# Editing a minibinder against GreA

The target was the bacterial transcription elongation factor GreA.

Target sequence: MDKVILTKEGFEKLRSELEKLMTVKRVEVAKQLETARAYGDLRENAEYETAKEAKSQLESKIHKLEERLAQAKVVDVEGAPTDKVYFGTKVDLKNKQTGDPITFHLVSGDEADVSKGKISIHSPIGKSLLGHQVGETVDVRVPAGLVSYEILKISR

Starting binder sequence: QPNFTLETALEDVEEAENGGGELEKVAQGVYLFYDEETAEDRLENLDLSDDERETIRELLREYREENQ

Predicted complex (target, then binder):
């Protein structure tokens, strides 16, 4: 599949999640299966079938995370260039109509968190900002039409 | 919408995390701030009914076709 670009923090977060699944959740599901086997006819035991499905879903999730981590390319955002908007940059914007400021951190989709101002570089806003420089006005197409923001500052 | 801003769109998504907000406003925020691949994961984490999620999915499909 495609490469996965992550910050150091994002990579460590995914690694931590994988470790938890492999160490904590696998043990829990294994015990669930063992307990279900102890209580009756395994082939018609609803608890056993539920535990089997949980195990299958857990193993699929683990496999997906292993693949994402194996394809990950960790980018050092502390050294990101700031001459234009790029992955890992912090962008200060001004709404051209209201004058109100807003700040976004450009991150991977896996690291996106709206409550912290982190938006995916692949999102509509991220795509609209990528490649632009301080002083440029970016027109963002939204469902309500066009909204315009001026880039005030690019930092890391 | 007369007063759409990225600032209010952020607030709308945050409000939905706590079970509030209007579906169309939530859909606009999810569309704008998340990529298509991760938007579905985000919808599953919001405090929404199955019908509400499907309504937002329909809006997201519409926005993506209109705002390429």
């Amino acid at each position: 599949m495609d490469k996965v670009i992550l910050t150091k923090e994002g990579f460590e977060k995914l690694r931590s999640e994988l470790e938890k699944l492999m160490t904590v959740k696998r043990v829990e599901v294994a015990k669930q299966l063992e307990t279900a086997r102890a209580y009756g006819d395994l082939r018609e035991n609803a608890e056993y079938e539920t535990a089997k499905e949980a195990k299958s879903q857990l193993e699929s999730k683990i496999h997906k995370l292993e693949e994402r981590l194996a394809q990950a390319k960790v980018v050092d955002v502390e050294g990101a260039p700031t001459d234009k908007v790029y992955f890992g940059t912090k962008v200060d914007l001004k709404n051209k109509q209201t004058g109100d400021p807003i700040t976004f951190h450009l991150v991977s989709g896996d690291e996106a968190d709206v409550s912290k101002g982190k938006i995916s570089i692949h999102s509509p806003i991220g795509k609209s900002l990528l490649g632009h420089q301080v002083g440029e006005t970016v027109d963002v197409r939204v469902p309500a039409g066009l909204v315009s923001y001026e880039i005030l500052k690019i930092s890391r | 919408q007369p007063n759409f801003t990225l600032e209010t769109a952020l607030e709308d998504v945050e409000e939905a995390e706590n079970g509030g907000g209007e579906l169309e406003k939530v859909a606009q925020g999810v569309y704008l701030f998340y990529d298509e691949e991760t938007a579905e994961d985000r919808l599953e984490n919001l405090d929404l009914s199955d019908d509400e999620r499907e309504t937002i999915r329909e809006l997201l499909r519409e926005y993506r076709e209109e705002n390429q």

All structures and binding effects described here were computed, not measured.

## Step 1: T38S

For T38S, predicted binding improved relative to the starting design. Binder Thr38, in helix 3, lay against target Gly109, and serine kept that contact with one methyl group fewer. The smaller side chain may have fitted better against the target backbone, but the contacts did not explain the gain, and binder Asp41 even came close to the like-charged target Asp110. This variant became the current lead.

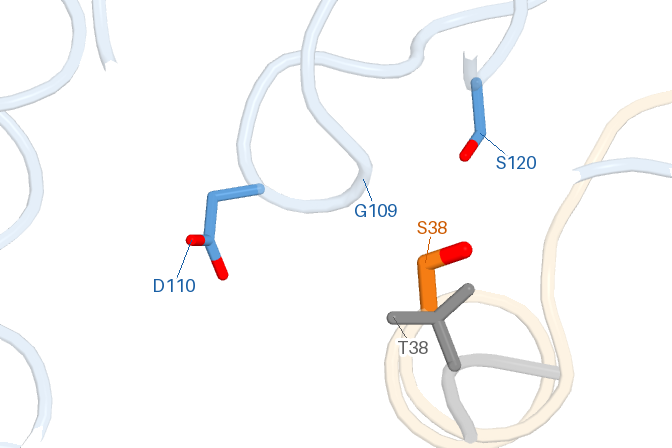
T38S beside target Gly109, Asp110 and Ser120, with the old side chain in gray, the new one in orange and target residues in blue. Dashes in these pictures mark polar contacts in a single prediction; only those that persist from model to model count as bonds in the text.

## Step 2: E7F

When E7F was introduced into the current lead, predicted binding declined sharply. Binder Glu7, in helix 1, had rested on target Ile102 and Tyr149 and hydrogen-bonded to the latter, despite sitting near target Asp100. The variant could not be placed reliably, so it is only an inference that a rigid, nonpolar ring fitted this spot poorly. The edit was dropped.

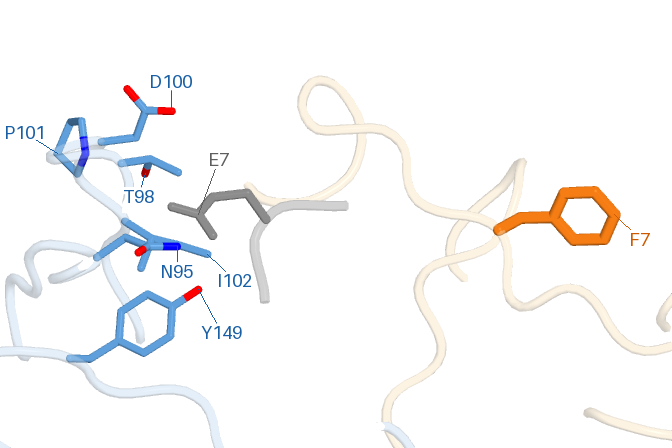
E7F laid onto the earlier design's pose, near target Asp100, Ile102 and Tyr149.

## Step 3: F4Y/D35E/Y63F

With F4Y/D35E/Y63F in place, the binder was predicted to bind worse than the current lead. Its loop residue 4 kept target Val142 but lost Ala144, while its Glu35 and Phe63 preserved the contacts of their predecessors. Elsewhere, binder Leu32 lost its backbone hydrogen bond to target Ser123, and binder Glu7 stopped packing against target Tyr149. The interface may have loosened, but no single edit could be blamed, and none was kept.

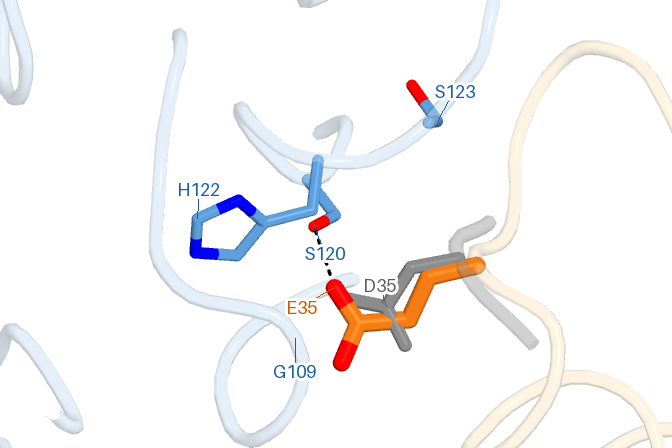
D35E with target Gly109, Ser120, His122 and Ser123.

## Step 4: F33N

For F33N, predicted binding deteriorated severely relative to the current lead. Binder Phe33, in helix 2, had nestled among target Phe104, Val114, Ile119 and Ile125, with a main-chain hydrogen bond to Ser120. No trustworthy pose emerged for the variant. A small polar amide was probably a poor partner for so hydrophobic a patch, and Phe33 stayed.

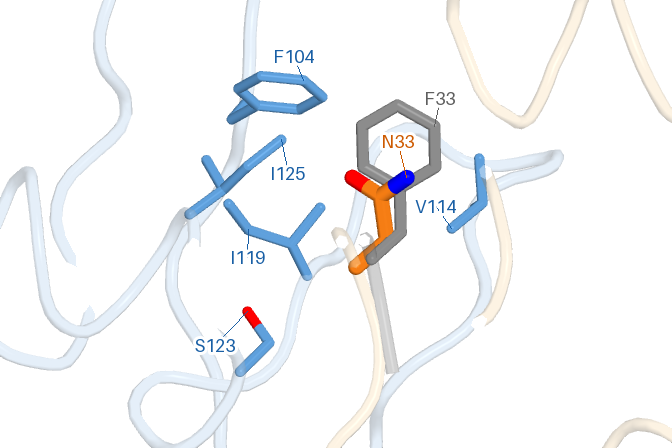
F33N with target Phe104, Val114, Ile119 and Ile125.

## Step 5: E7D/F33Y/E37Y

When E7D/F33Y/E37Y went into the current lead, modelled binding declined. The binder's shorter Asp7 lost target Ile102 and Tyr149 yet remained near the negative charge of Asp100. Binder Tyr33 kept the phenylalanine's contacts, and binder Tyr37 gained one with target Arg68. Lost reach at position 7 or a hydroxyl in the hydrophobic patch could each have been costly, but the step did not separate them. The set was discarded.

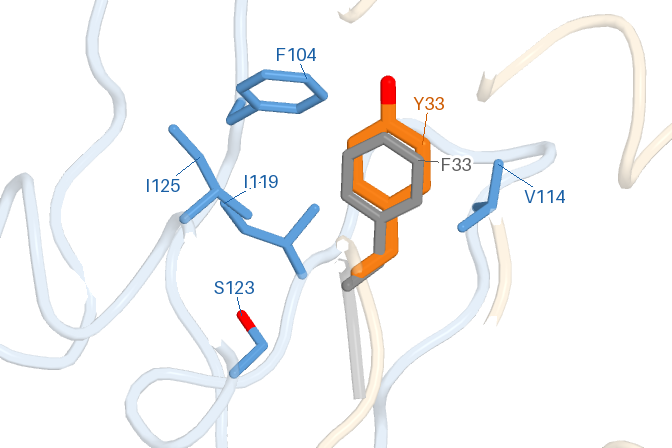
F33Y among target Phe104, Val114, Ile119 and Ile125.

## Step 6: N67E

With N67E in place, the binder was expected to bind about as well as the current lead. Its Asn67, in helix 4, had touched target Arg141, whereas glutamate made no lasting contact. The opposite charges did not produce a salt bridge, and the original contact apparently contributed little. The edit was not adopted.

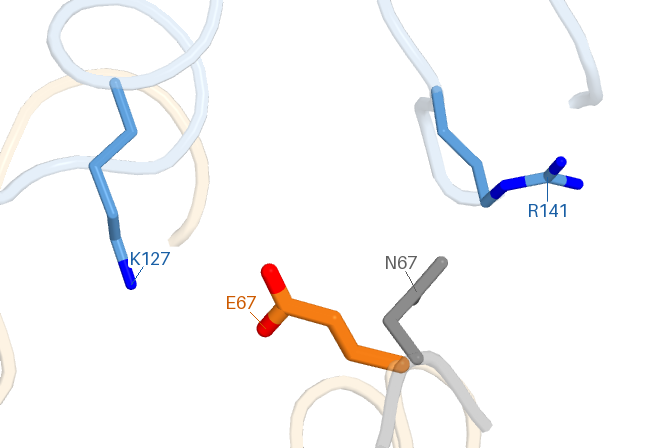
N67E with target Lys127 and Arg141.

## Step 7: E7Q

For E7Q, predicted binding was essentially unchanged from the current lead. Binder Gln7 stayed on target Ile102 and removed the like-charge pairing with Asp100, but gave up the packing and hydrogen bond with Tyr149. Meanwhile, binder Phe4 reached target Val147, and binder Asp41 formed a salt bridge with target Lys64. Gains and losses may have cancelled, and Glu7 was retained.

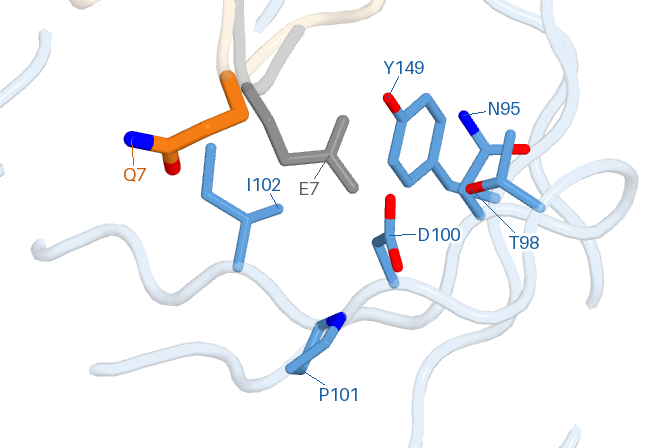
E7Q near target Asp100, Ile102 and Tyr149.

## Step 8: E37Q

When E37Q was introduced into the current lead, computed binding held steady. Binder Glu37, in helix 3, had no stable partner on the target, and glutamine only grazed target Arg68. Removing the charge seemed to matter little at so peripheral a position, and the edit was left out.

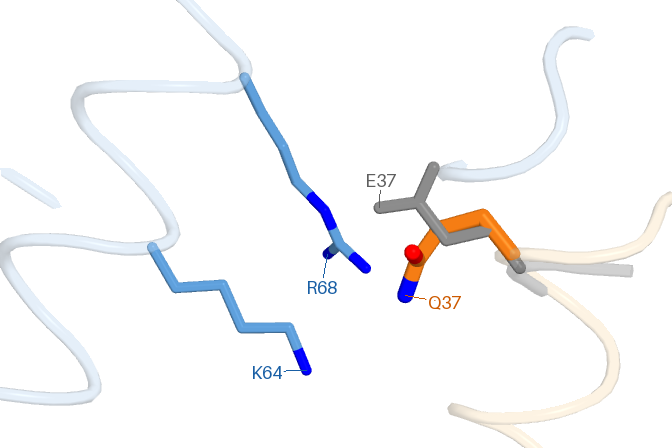
E37Q with target Lys64 and Arg68.

## Step 9: E14R

With E14R in place, predicted binding was much the same as for the current lead. Binder Glu14, in helix 1, had leaned on target Ser115. Arginine kept that contact and added hydrogen bonds to the backbone of target Val114 and Ser115. Such bonds compete with water and restrain a flexible side chain, which may be why they brought no clear benefit. Glu14 stayed.

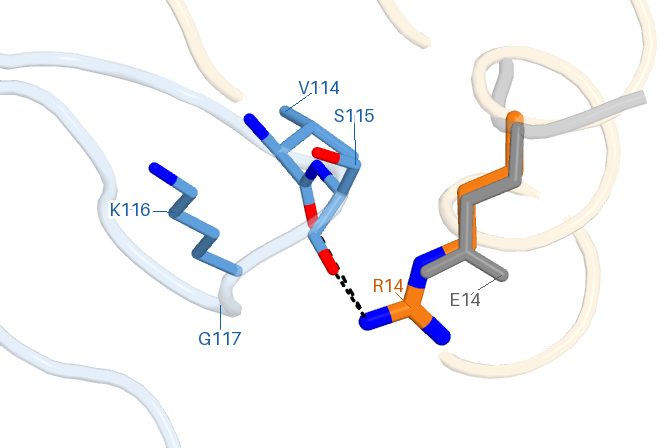
E14R beside target Val114, Ser115, Lys116 and Gly117.

## Step 10: Y31E

For Y31E, predicted binding fell far below that of the current lead. Binder Tyr31, in helix 2, had lain against target Pro124 and Pro143. Glutamate held neither, the binder shifted its pose, and its Asn67 came away from target Arg141. Aromatic rings pack well on prolines, and a flexible carboxylate probably could not supply that flat surface. The edit was rejected.

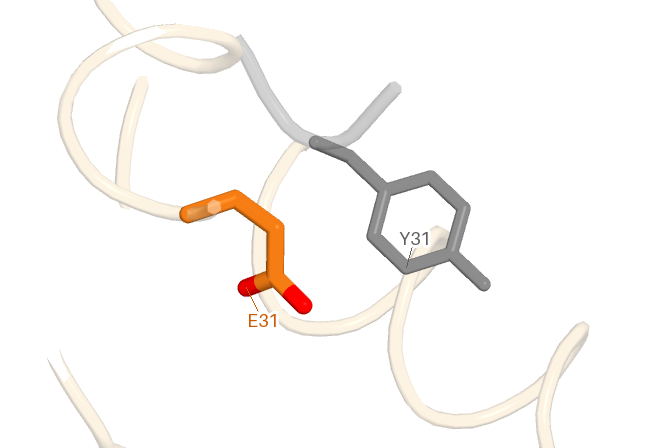
Y31E, with the old binder laid onto the new pose and no target residue close enough to be drawn.

## Step 11: V13K

When V13K was made in the current lead, predicted binding declined. Binder Val13 had made a hydrophobic contact with target Val114, while lysine found no steady partner. Along the same helix, binder Glu7 and Glu14 lost their packing against target Tyr149 and Ser115, respectively. The compact valine had probably helped seat helix 1, and it was retained.

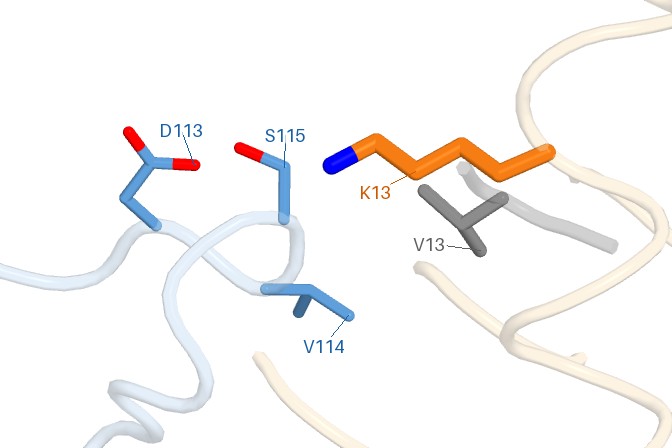
V13K near target Asp113, Val114 and Ser115.

## Step 12: D35Y/E37D/Y63F

With D35Y/E37D/Y63F in place, the binder was modelled as binding worse than the current lead. Its loop residue Asp35 had hydrogen-bonded to target Ser120 and touched His122, and tyrosine kept only the latter contact. Binder Asp37 merely brushed target Arg68, and binder Phe63 still met target Pro143. The missing hydrogen bond was a plausible cause, though D35Y was never tested alone. None of these edits was carried forward.

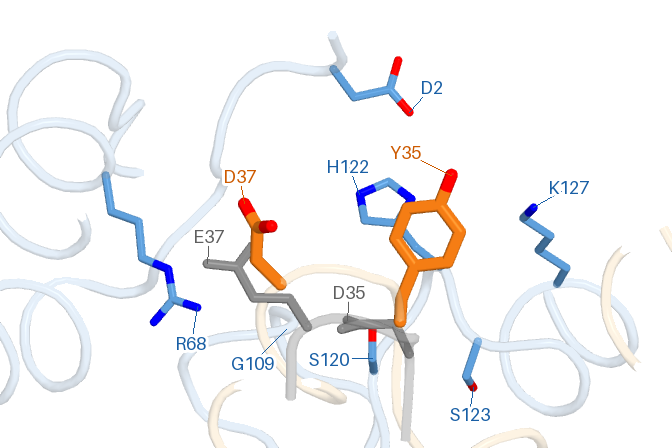
D35Y/E37D with target Arg68, Gly109, Ser120 and His122.

## Step 13: F33L

For F33L, predicted binding deteriorated relative to the current lead. Binder Leu33 still reached target Phe104 and Val114, but lost Ile119, Ile125 and the main-chain hydrogen bond to Ser120. Packing by binder Glu7, Val13 and Glu14 also fell away. Hydrophobicity alone thus seemed insufficient, with the ring's size and shape probably needed to span the patch. Phe33 was kept.

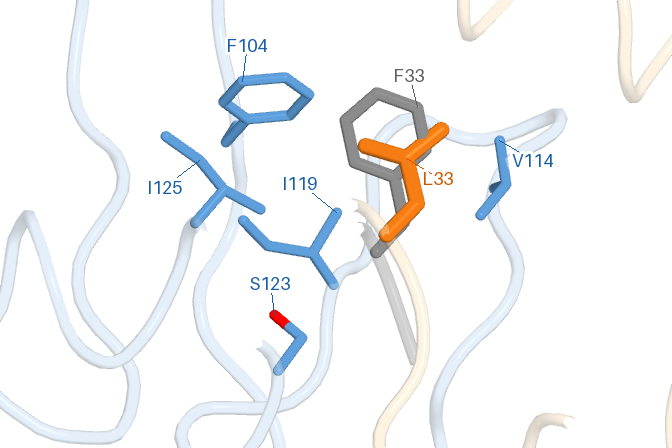
F33L with target Phe104, Val114, Ile119 and Ile125.

## Step 14: E7D/E17L/L32F

When E7D/E17L/L32F was introduced into the current lead, computed binding dropped steeply. Binder Asp7 lost target Tyr149, and binder Leu17 shed a like-charge pairing with target Asp113 but scarcely reached Ser115. Binder Phe32 kept the leucine's contacts, yet binder Gln28, Tyr31 and Tyr63 all lost target Pro143. The larger ring may have wedged that side of the interface apart, although no variant isolated its effect. The set was dropped.

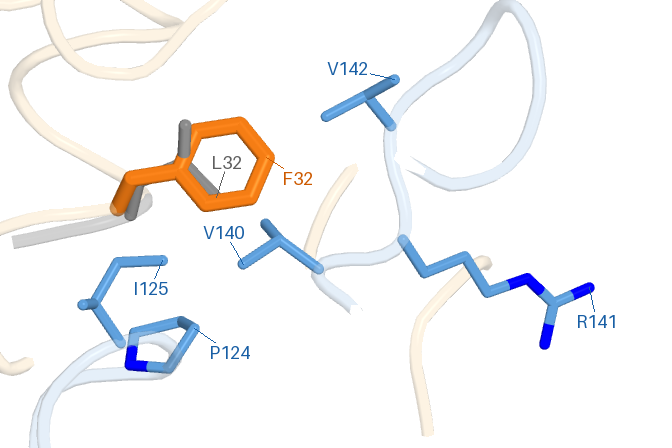
L32F beside target Pro124, Ile125 and Val142.

## Step 15: Y34R

With Y34R in place, the binder was predicted to bind far worse than the current lead. Its Tyr34, in the loop after helix 2, had covered target Ala112 and Val114 and hydrogen-bonded to the Val114 backbone. The variant's position on the target was too uncertain to interpret. Arginine presumably could not reproduce the ring packing and well-placed hydrogen bond, and Tyr34 stayed.

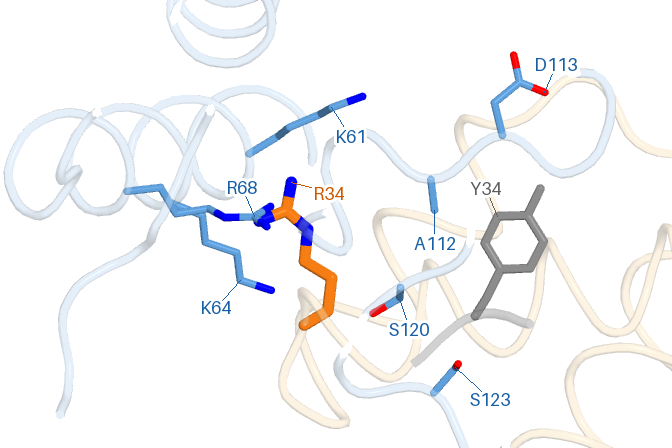
Y34R laid onto the earlier design's pose, with target Lys64, Arg68, Ala112 and Asp113.

## Step 16: L32N

For L32N, predicted binding deteriorated greatly relative to the current lead. Like the leucine, binder Asn32 touched target Ile125 and Val142 and made backbone hydrogen bonds with Ser123 and Ile125. However, binder Phe33 lost target Ile125, and binder Glu7 no longer packed against target Tyr149. The size of the drop suggested a further cost, from stripping water off an amide to set it against nonpolar side chains. The edit was discarded.

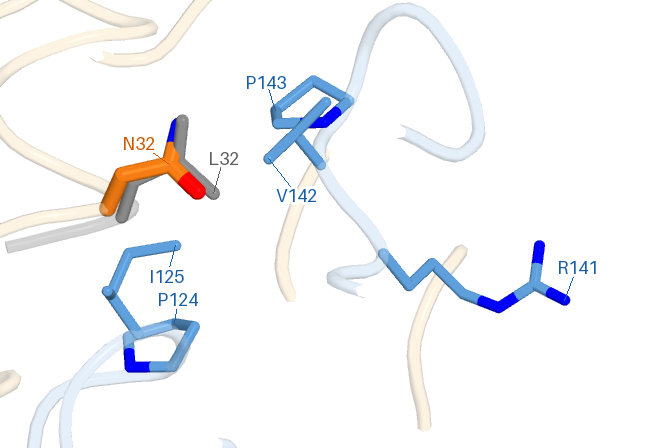
L32N with target Pro124, Ile125, Val142 and Pro143.

## Step 17: E14D/F33I/D35Y

When E14D/F33I/D35Y went into the current lead, modelled binding declined sharply. No dependable pose was found, so the new contacts were unknown. The edits shortened the binder side chain on target Ser115, removed the ring from the hydrophobic patch and replaced the aspartate bonded to target Ser120. Earlier steps made positions 33 and 35 the likelier suspects, without settling the matter. None of the edits was kept.

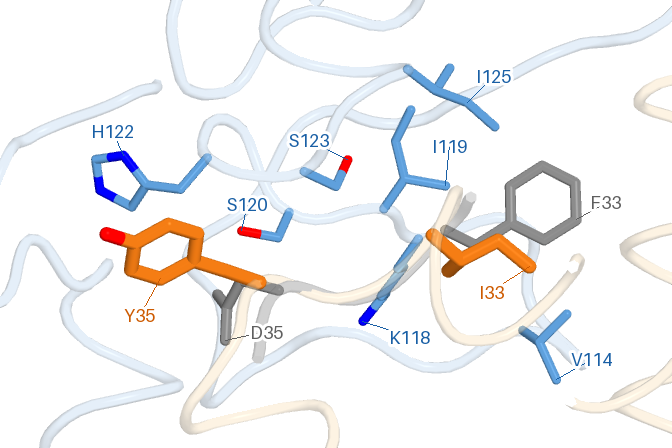
F33I/D35Y with target Val114, Ile119, Ser120, His122 and Ile125.

## Step 18: Q1S/N3P/L10V

With Q1S/N3P/L10V in place, the binder was predicted to bind better than the current lead. In helix 1, its Leu10 had contacted target Ile102 and Val114, whereas valine contacted Phe104 and Val114. Binder Ser1 gave up a glancing touch on target Ala144, and position 3 had no steady contact before or after. Valine may have fitted the hydrophobic patch more snugly, or proline may have stiffened the N-terminal loop, but the credit could not be assigned. All three edits were carried into the new current lead.

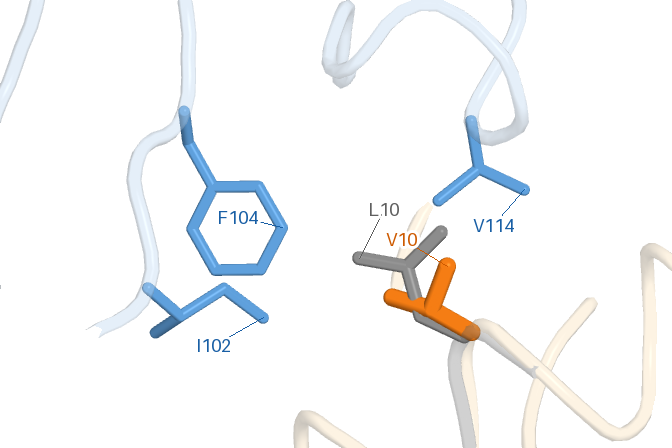
L10V with target Ile102, Phe104 and Val114.

## Step 19: L6F

For L6F, predicted binding was far weaker than for the current lead. Binder Leu6, in helix 1, had fitted among target Phe104, Ile125 and Tyr149, with its backbone hydrogen-bonded to Tyr149. The variant gave no convincing bound arrangement. Since phenylalanine is also hydrophobic, its bulk or shape was the likely problem, and Leu6 was retained.

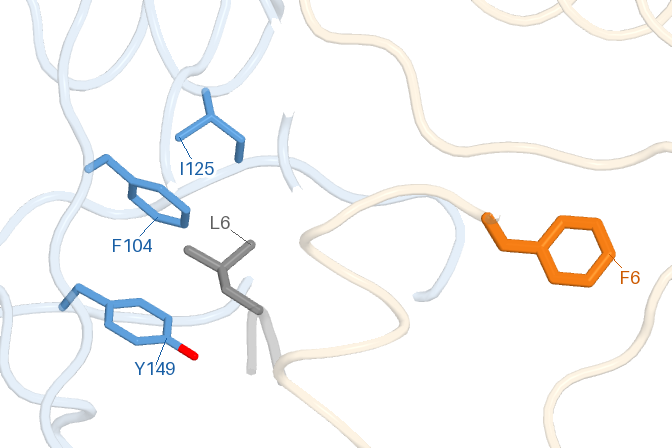
L6F laid onto the earlier design's pose, with target Phe104, Ile125 and Tyr149.

## The final design

The best design came from step 18 and carried Q1S/N3P/L10V/T38S. It was predicted to bind far better than the starting design, and its interface was modelled with confidence.

Final binder sequence: SPPFTLETAVEDVEEAENGGGELEKVAQGVYLFYDEESAEDRLENLDLSDDERETIRELLREYREENQ

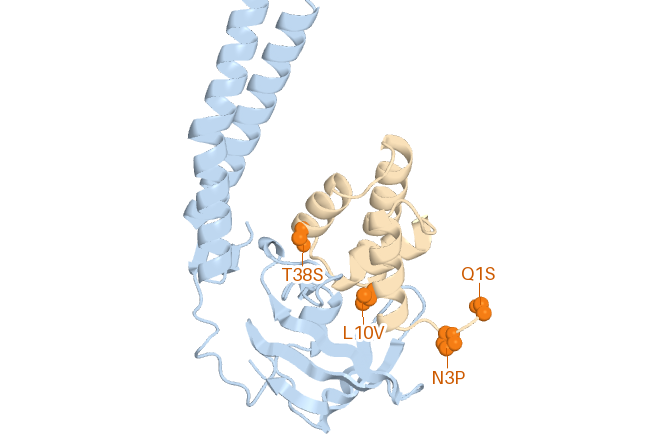
The whole final complex, with the target in pale blue, the binder in pale orange and side chains that differ from the start as orange spheres.

## What GreA wants from a binder

The predictions favored closely fitted nonpolar side chains over target Phe104, Val114, Ile119, Ile125 and Val142. On the binder, that meant phenylalanine at 33, leucines at 6 and 32, and valine at 13, with valine at 10 as part of a favorable set. Around this core they favored binder Tyr31 against target Pro124 and Pro143, and binder Tyr34 against target Ala112 and Val114. Binder Asp35, bonded to target Ser120, also looked worth keeping, though it was only changed alongside other edits.

Toward the edges, serine was preferred to threonine at binder position 38, facing target Gly109, and position 7 accepted glutamate or glutamine. The single polar swaps at binder positions 14, 37 and 67 made little predicted difference, even when they added hydrogen bonds.

The predictions argued against an amide at binder position 32 or 33, a charge at 13, 31 or 34, phenylalanine at 6 or 7, and trading the ring at 33 for a smaller aliphatic side chain.